Our target is the bacterial hydroxymyristoyl-ACP dehydratase.

Target sequence: MNIIMQEIKQYLSDITEKDSNNVSARFLFPEEFIGFQGHFSEKPVLPGFCKIQAVLIILQEWRKKNVRLKEIVLAKFFSPVSCGEELIFECTETKGNNEESEIHTYISSNGKKIAKLHLKVTFNG

Starting minibinder: MNEEEFDFFFGPSGDFEIKHMTISELLEIVKAFIKIFKSQSDEEQPPFLKLLKLMVDSLRENQ

The two are predicted to dock like this:
Amino acid sequence: MNIIMQEIKQYLSDITEKDSNNVSARFLFPEEFIGFQGHFSEKPVLPGFCKIQAVLIILQEWRKKNVRLKEIVLAKFFSPVSCGEELIFECTETKGNNEESEIHTYISSNGKKIAKLHLKVTFNG
Amino acid sequence: MNEEEFDFFFGPSGDFEIKHMTISELLEIVKAFIKIFKSQSDEEQPPFLKLLKLMVDSLRENQ
Repeated sequence: MNIIMQEIKQYLSDITEKDSNNVSARFLFPEEFIGFQGHFSEKPVLPGFCKIQAVLIILQEWRKKNVRLKEIVLAKFFSPVSCGEELIFECTETKGNNEESEIHTYISSNGKKIAKLHLKVTFNG
Repeated sequence: MNEEEFDFFFGPSGDFEIKHMTISELLEIVKAFIKIFKSQSDEEQPPFLKLLKLMVDSLRENQ
């Protein structure tokens, strides 16, 4: 597991399976998170890349298998996220043919819409 | 490279979307950013280059 994913995993809590295809989890990214260190503005925000990596971490912990991102089918971002904002991720898995699954994720913070994601992933192993 | 691609990796905007991005396409975008920032002064490079190189490592694990 690479350095970014190792750090992201540290900020994950409260993984809750809602049913066999639905999971929720919480994240809180502190100021020292490495994803805040490469910014151009005086007010750094959590990169979209890191939100997608967080979904992969949730799936890996939920299914106890390595996960690989194959495609971002759609990623729609509504609001930026600063350090210290608690995020709720709600993920739905739809298993496809062969090795692929489609993951739909809704991200919110205190009722505010943050993002909606549609990802194609594979589980290995 | 467009504004949505920049915002995805560096993220000041909160209202944007990206579509149909494969791992190979994401890698090409990050590598293009690395080339751009290497052409700038060394005093402004290290935090951005370090993050971008870590993003390359993460993306390669998905290939």

Every structure and every verdict on binding here is a prediction from a modeled interface, and none was measured.

We begin with a mutant carrying F8M and E61D. The binder's F8 had nestled among target G48, F49, I52, I72 and F77, while its E61 hydrogen-bonded to target N2. This variant was predicted to lose affinity. M8 only grazed target G48, although the binder's F9 took over some of its contacts, and D61 kept one bond to N2. Losing the aromatic ring was the likely cost, but the edits were not separated.

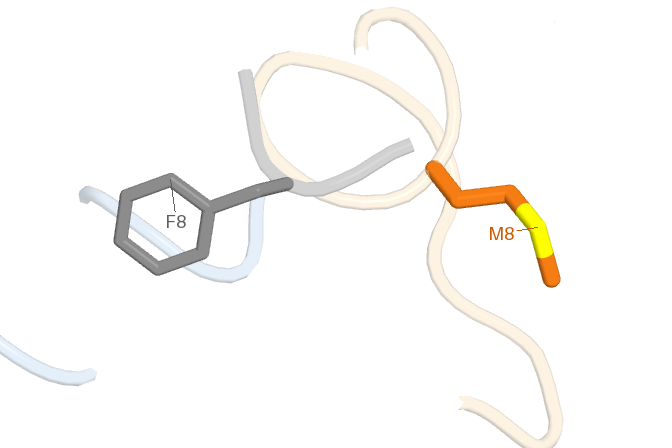
F8M, with the old binder laid onto the new pose, the old side chain gray and the new one orange; target residues, blue in close-ups, are too distant to appear here. In every panel, a dashed line is a polar contact in that particular model; the text follows the consensus of the predictions, so the two can differ.

Next came L54P, at a leucine in the binder's third helix that lay against target I3, I4 and I34. Against the running best, still the starting design, modeled binding was far weaker. Proline reached only I4, and contacts elsewhere fell away too. It probably both shrank a hydrophobic patch and disturbed the helix.

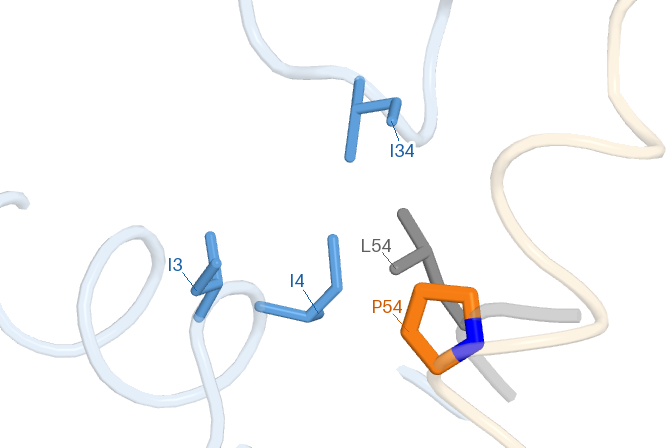
L54P beside target I3, I4 and I34.

The third mutant combined F8Y, at that enclosed phenylalanine, with E17D and S58N. E17 had rested on target K76, and S58 had hydrogen-bonded to target N2 and Q53. Per the model, these edits probably lowered affinity a great deal. The binder could not be placed reliably, so we have no new contacts to explain why.

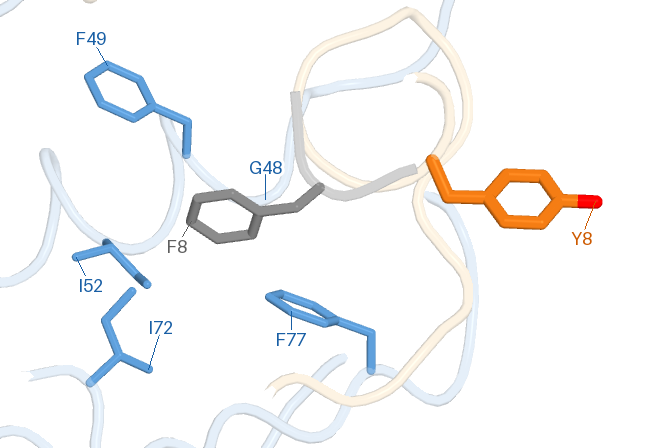
F8Y laid onto the earlier pose, among target G48, F49, I52, I72 and F77.

Now to the binder's strand, with F16Y and M21K. F16 had met target F77, and M21 target I72, each through packing and a backbone hydrogen bond. For this variant, the predicted strength of binding grew, and it became the running best. Y16 kept both interactions, K21 kept only the backbone bond, and the binder's I18 lost some packing. These contacts do not account for the gain.

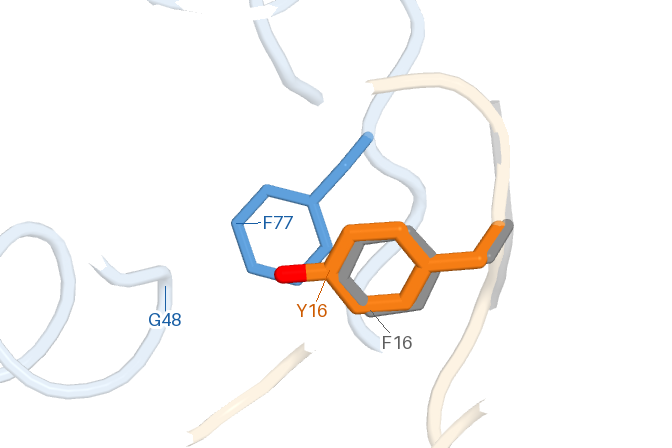
F16Y near target G48 and F77.

On that new background came F37N and N62A. The binder's F37 had no steady partner on the target, whereas its N62 touched target R68 and L69 and bonded to the L69 backbone. The computed verdict was severe impairment. A62 scarcely reached either residue, and N37 remained out of contact. The lost bond may have mattered, or a polar residue at 37 may have loosened the binder's own core.

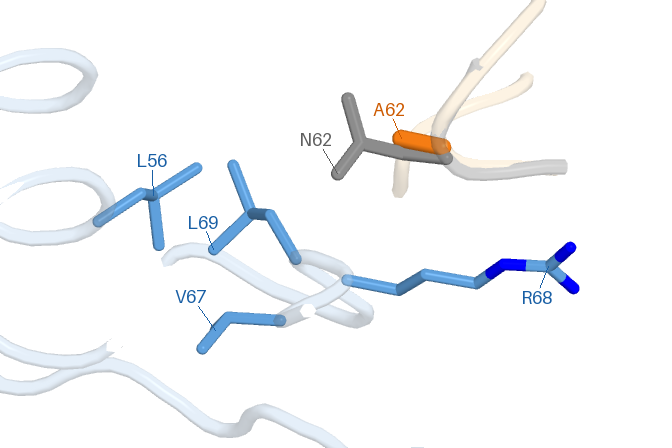
N62A with target L56, V67, R68 and L69.

What about D15E with H20G? D15 had brushed target F77 and F78, and H20 had paired with the backbone of target I72 and V73. The edits were predicted to be neutral for binding, and were not kept. Both positions held their contacts, though a few slipped elsewhere. Position 20 apparently worked through its main chain, which glycine also supplies.

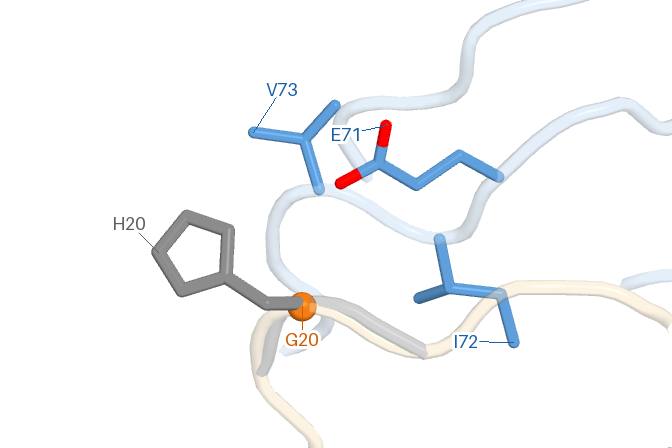
H20G alongside target E71, I72 and V73.

H20G appeared again with G14S and I23V. G14 had made backbone bonds to target F78 and S79, and I23 had leaned on target L69 and K70. This variant was expected to keep the affinity of the running best, which stayed in place. S14 traded its bonds for packing against target S79 and P80, while V23 kept its partners and bonded to the K70 backbone. Gains and losses may have canceled.

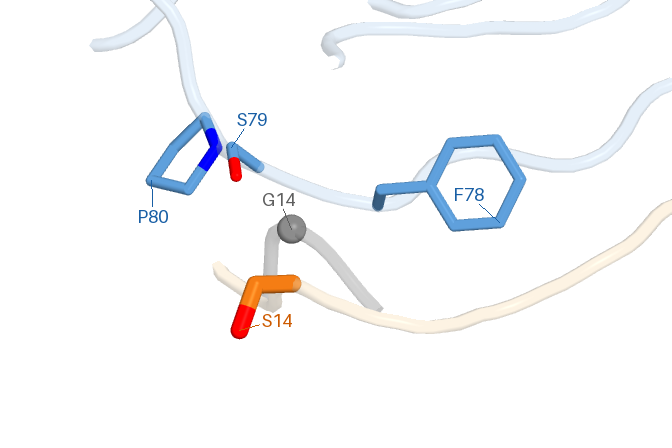
G14S next to target F78, S79 and P80.

Another mutant joined H20G to F10L and N62Q. F10 had only skimmed target V45, and N62 still sat against target R68 and L69. Compared with the running best, predicted binding was stronger, and all three edits were carried forward. L10 now touched target F40, while G20 and Q62 preserved their hydrogen bonds to the target's backbone. The new hydrophobic contact is a plausible reason, though no mutant isolated it.

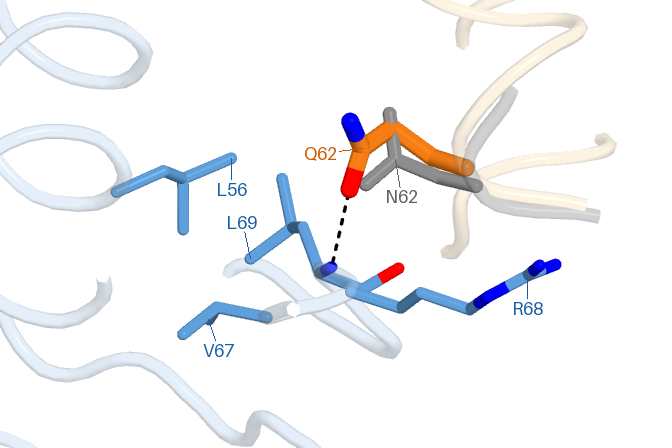
N62Q with target L56, V67, R68 and L69.

Then came G11W and I23Q, replacing a loop glycine at the edge of target V45 and the isoleucine on target L69 and K70. According to the model, the pair probably lowered affinity. W11 reached target G38 and F40, but Q23 kept only a backbone bond, and the binder's G14 lost its bonds to target F78 and S79. A displaced loop or lost packing at 23 could have outweighed the tryptophan's contacts.

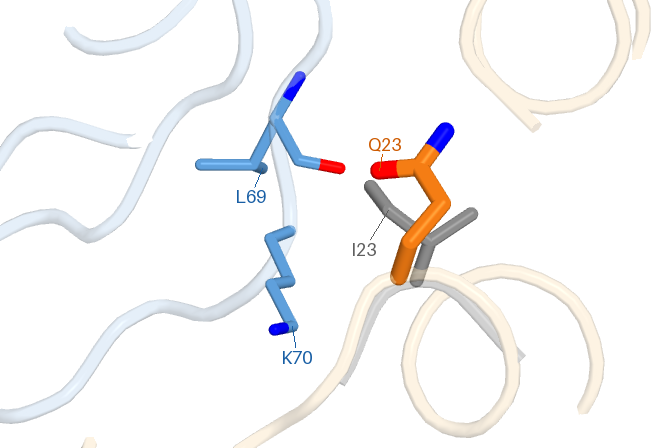
I23Q beside target L69 and K70.

Consider next G11S, D15E and F48Y. The two loop residues had made only glancing contacts, while F48 lay on target G38 and F40. The modeled strength of binding persisted, and the running best stood. Y48 kept those partners, S11 had no steady contact, and E15 met target F78. The binder's P12 gained contacts as its G14 lost bonds, perhaps an even trade.

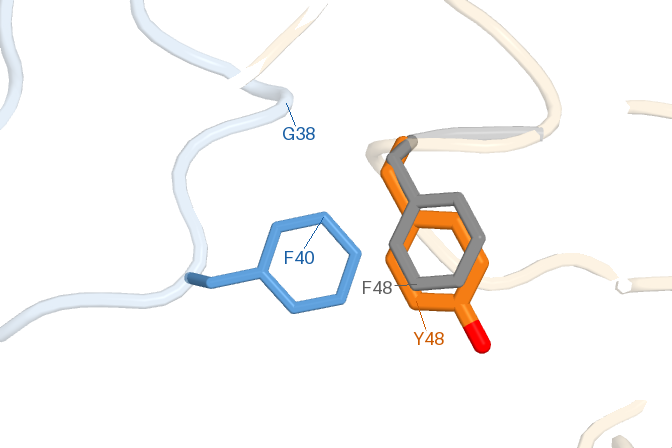
F48Y against target G38 and F40.

Toward the binder's end, we have M55S, L59Q and Q63I. M55 and L59 had both covered target F49, with M55 also touching target P47, and the backbone of Q63 had bonded to target R68. With these edits, the predicted verdict was major impairment. S55 and Q59 both left F49, although I63 reached it. Two polar side chains were probably a poor match for that aromatic ring.

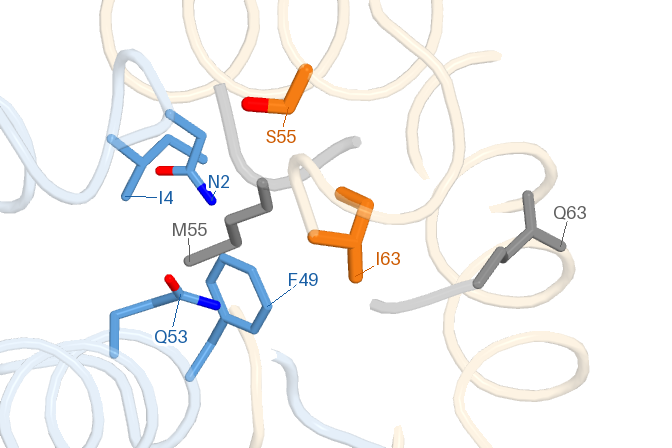
M55S and Q63I near target N2, I4, F49 and Q53, with the old binder laid onto the new pose.

The single edit K19E reversed the charge of a strand residue resting on target L74. It was predicted to be neutral for binding and was not retained. Glutamate touched the same leucine, which suggests that the carbon stem of the side chain mattered more than its charge.

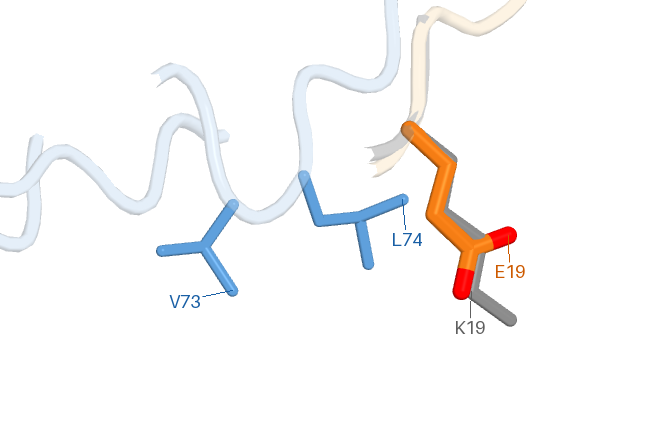
K19E by target V73 and L74.

The following mutant paired L10Q with E61M. L10 had contacted target F40, and E61 had hydrogen-bonded to both the side chain and backbone of target N2. The variant was predicted to lose affinity. Q10 hardly reached F40, and M61 touched target M1 and N2 without those bonds. Either mismatch could have contributed: a polar group facing a ring, or a nonpolar one facing an amide.

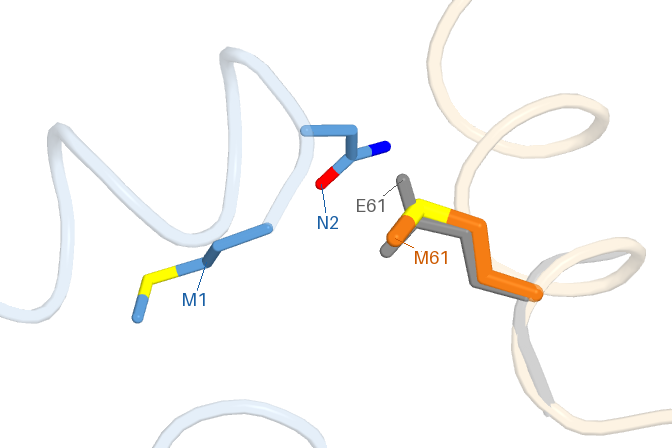
E61M with target M1 and N2.

F48Y then returned alone, at the ring lying on target G38 and F40. Set against the running best, computed binding was stronger, so this mutant took its place. Tyrosine touched the same two residues, so the contacts leave the benefit unexplained. Here the credit does belong to one edit, and the accompanying loop edits may have masked its effect earlier.

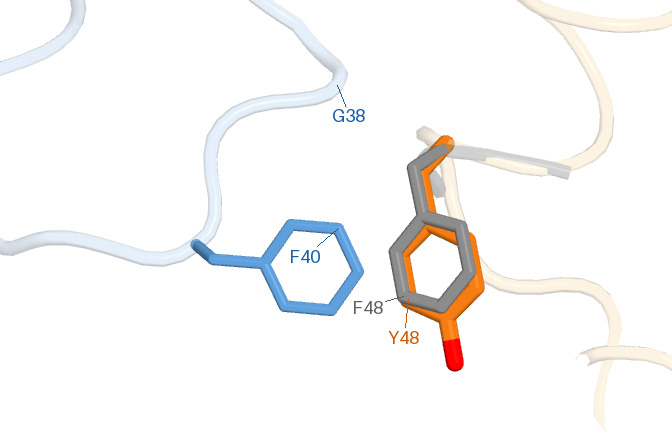
F48Y with target G38 and F40.

From there, L10V and Y16A shortened the side chains touching target F40 and F77, respectively. Per the model, this probably reduced affinity. V10 just brushed F40, and A16 kept its backbone bond to F77 but lost the packing. The smaller residues seemingly lacked the reach for these rings, though we cannot divide the loss between them.

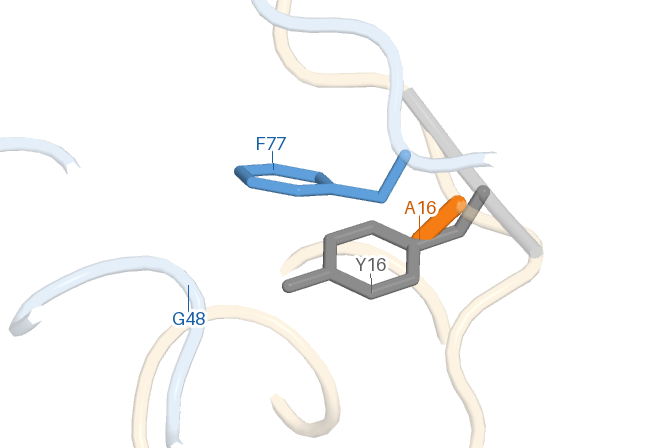
Y16A near target G48 and F77.

In the binder's first helix, F6N replaced another neighbor of target F40. For this variant, the predicted strength of binding shrank. Asparagine made no lasting contact with the target, and no other contacts changed, which points to the value of hydrophobic packing at position 6.

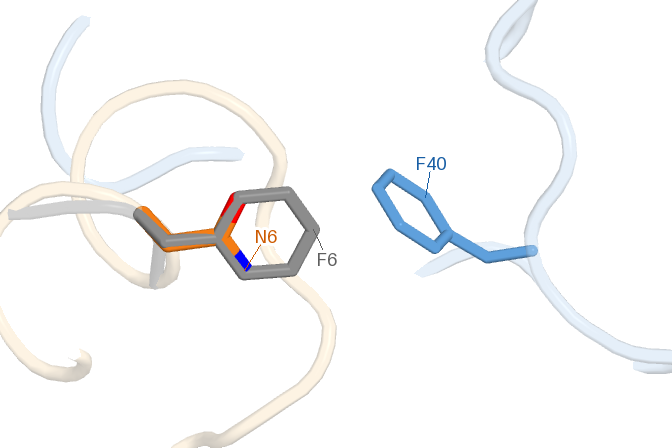
F6N beside target F40.

Now take P47L with S58D. The binder's P47 had grazed target Q37 and G38, and its S58 had bonded to target N2 and Q53 while touching target F49. The modeled verdict for binding was impairment. L47 settled against Q37, and D58 kept its bonds but shifted its packing from F49 to target N2 and M5. The binder's E61 lost its bonds to N2, possibly because the two nearby acids repelled each other.

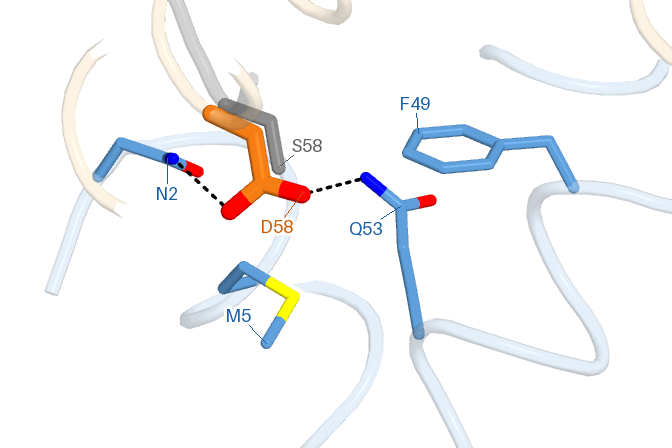
S58D among target N2, M5, F49 and Q53.

D15Y put a ring at the loop position that lightly touched target F77 and F78. Applied to this binder, it was predicted to be detrimental to binding. Y15 did lie against F78, and no contact was lost elsewhere, so the contacts offer no explanation.

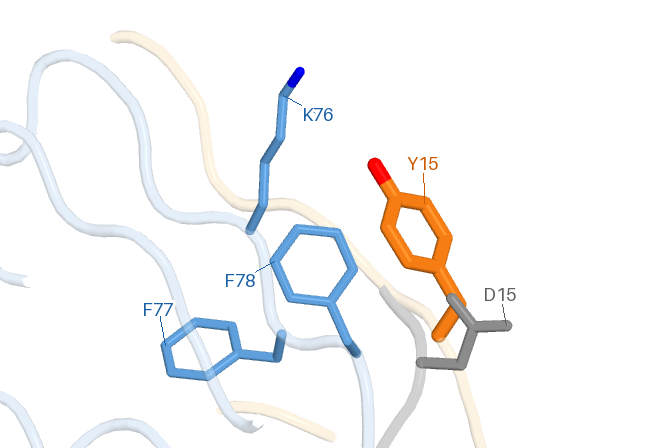
D15Y with target K76, F77 and F78.

The best design overall was therefore the one reached by adding F48Y alone. It carried F10L, F16Y, H20G, M21K, F48Y and N62Q, and its predicted binding was far better than that of the start.

Final sequence: MNEEEFDFFLGPSGDYEIKGKTISELLEIVKAFIKIFKSQSDEEQPPYLKLLKLMVDSLREQQ

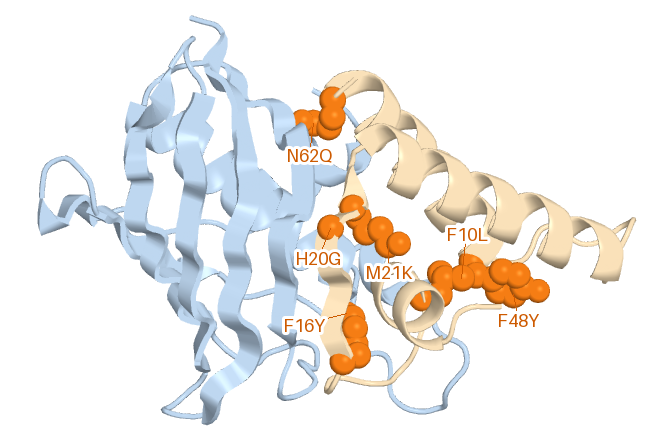
The final complex, with the target pale blue, the binder pale orange and side chains that differ from the start shown as orange spheres.

So what does this target want from a binder? The predictions favored hydrophobic cover for its phenylalanines. Around target F49, that meant the binder's F8, F9, M55 and L59. Around target F40, it meant F6, L10 and Y48, with tyrosine preferred to phenylalanine at 48. Against target F77, it meant an aromatic residue at 16. The binder's strand paired with the target's through its backbone, and tolerated glycine at 20 and either charge at 19. Beyond the strand, isoleucine or valine suited position 23. The predictions also favored polar partners in the last helix: S58 and E61 for target N2, and an amide at 62 for the backbone of target L69.

They disfavored proline at 54 and mutants that replaced F8 or S58, made hydrophobic positions polar, or shortened 10 and 16, although most of those edits came in combinations. Mutants with large rings at loop positions 11 or 15 gained contacts there yet were predicted to bind less well, so extra contact alone was no guarantee of a better design.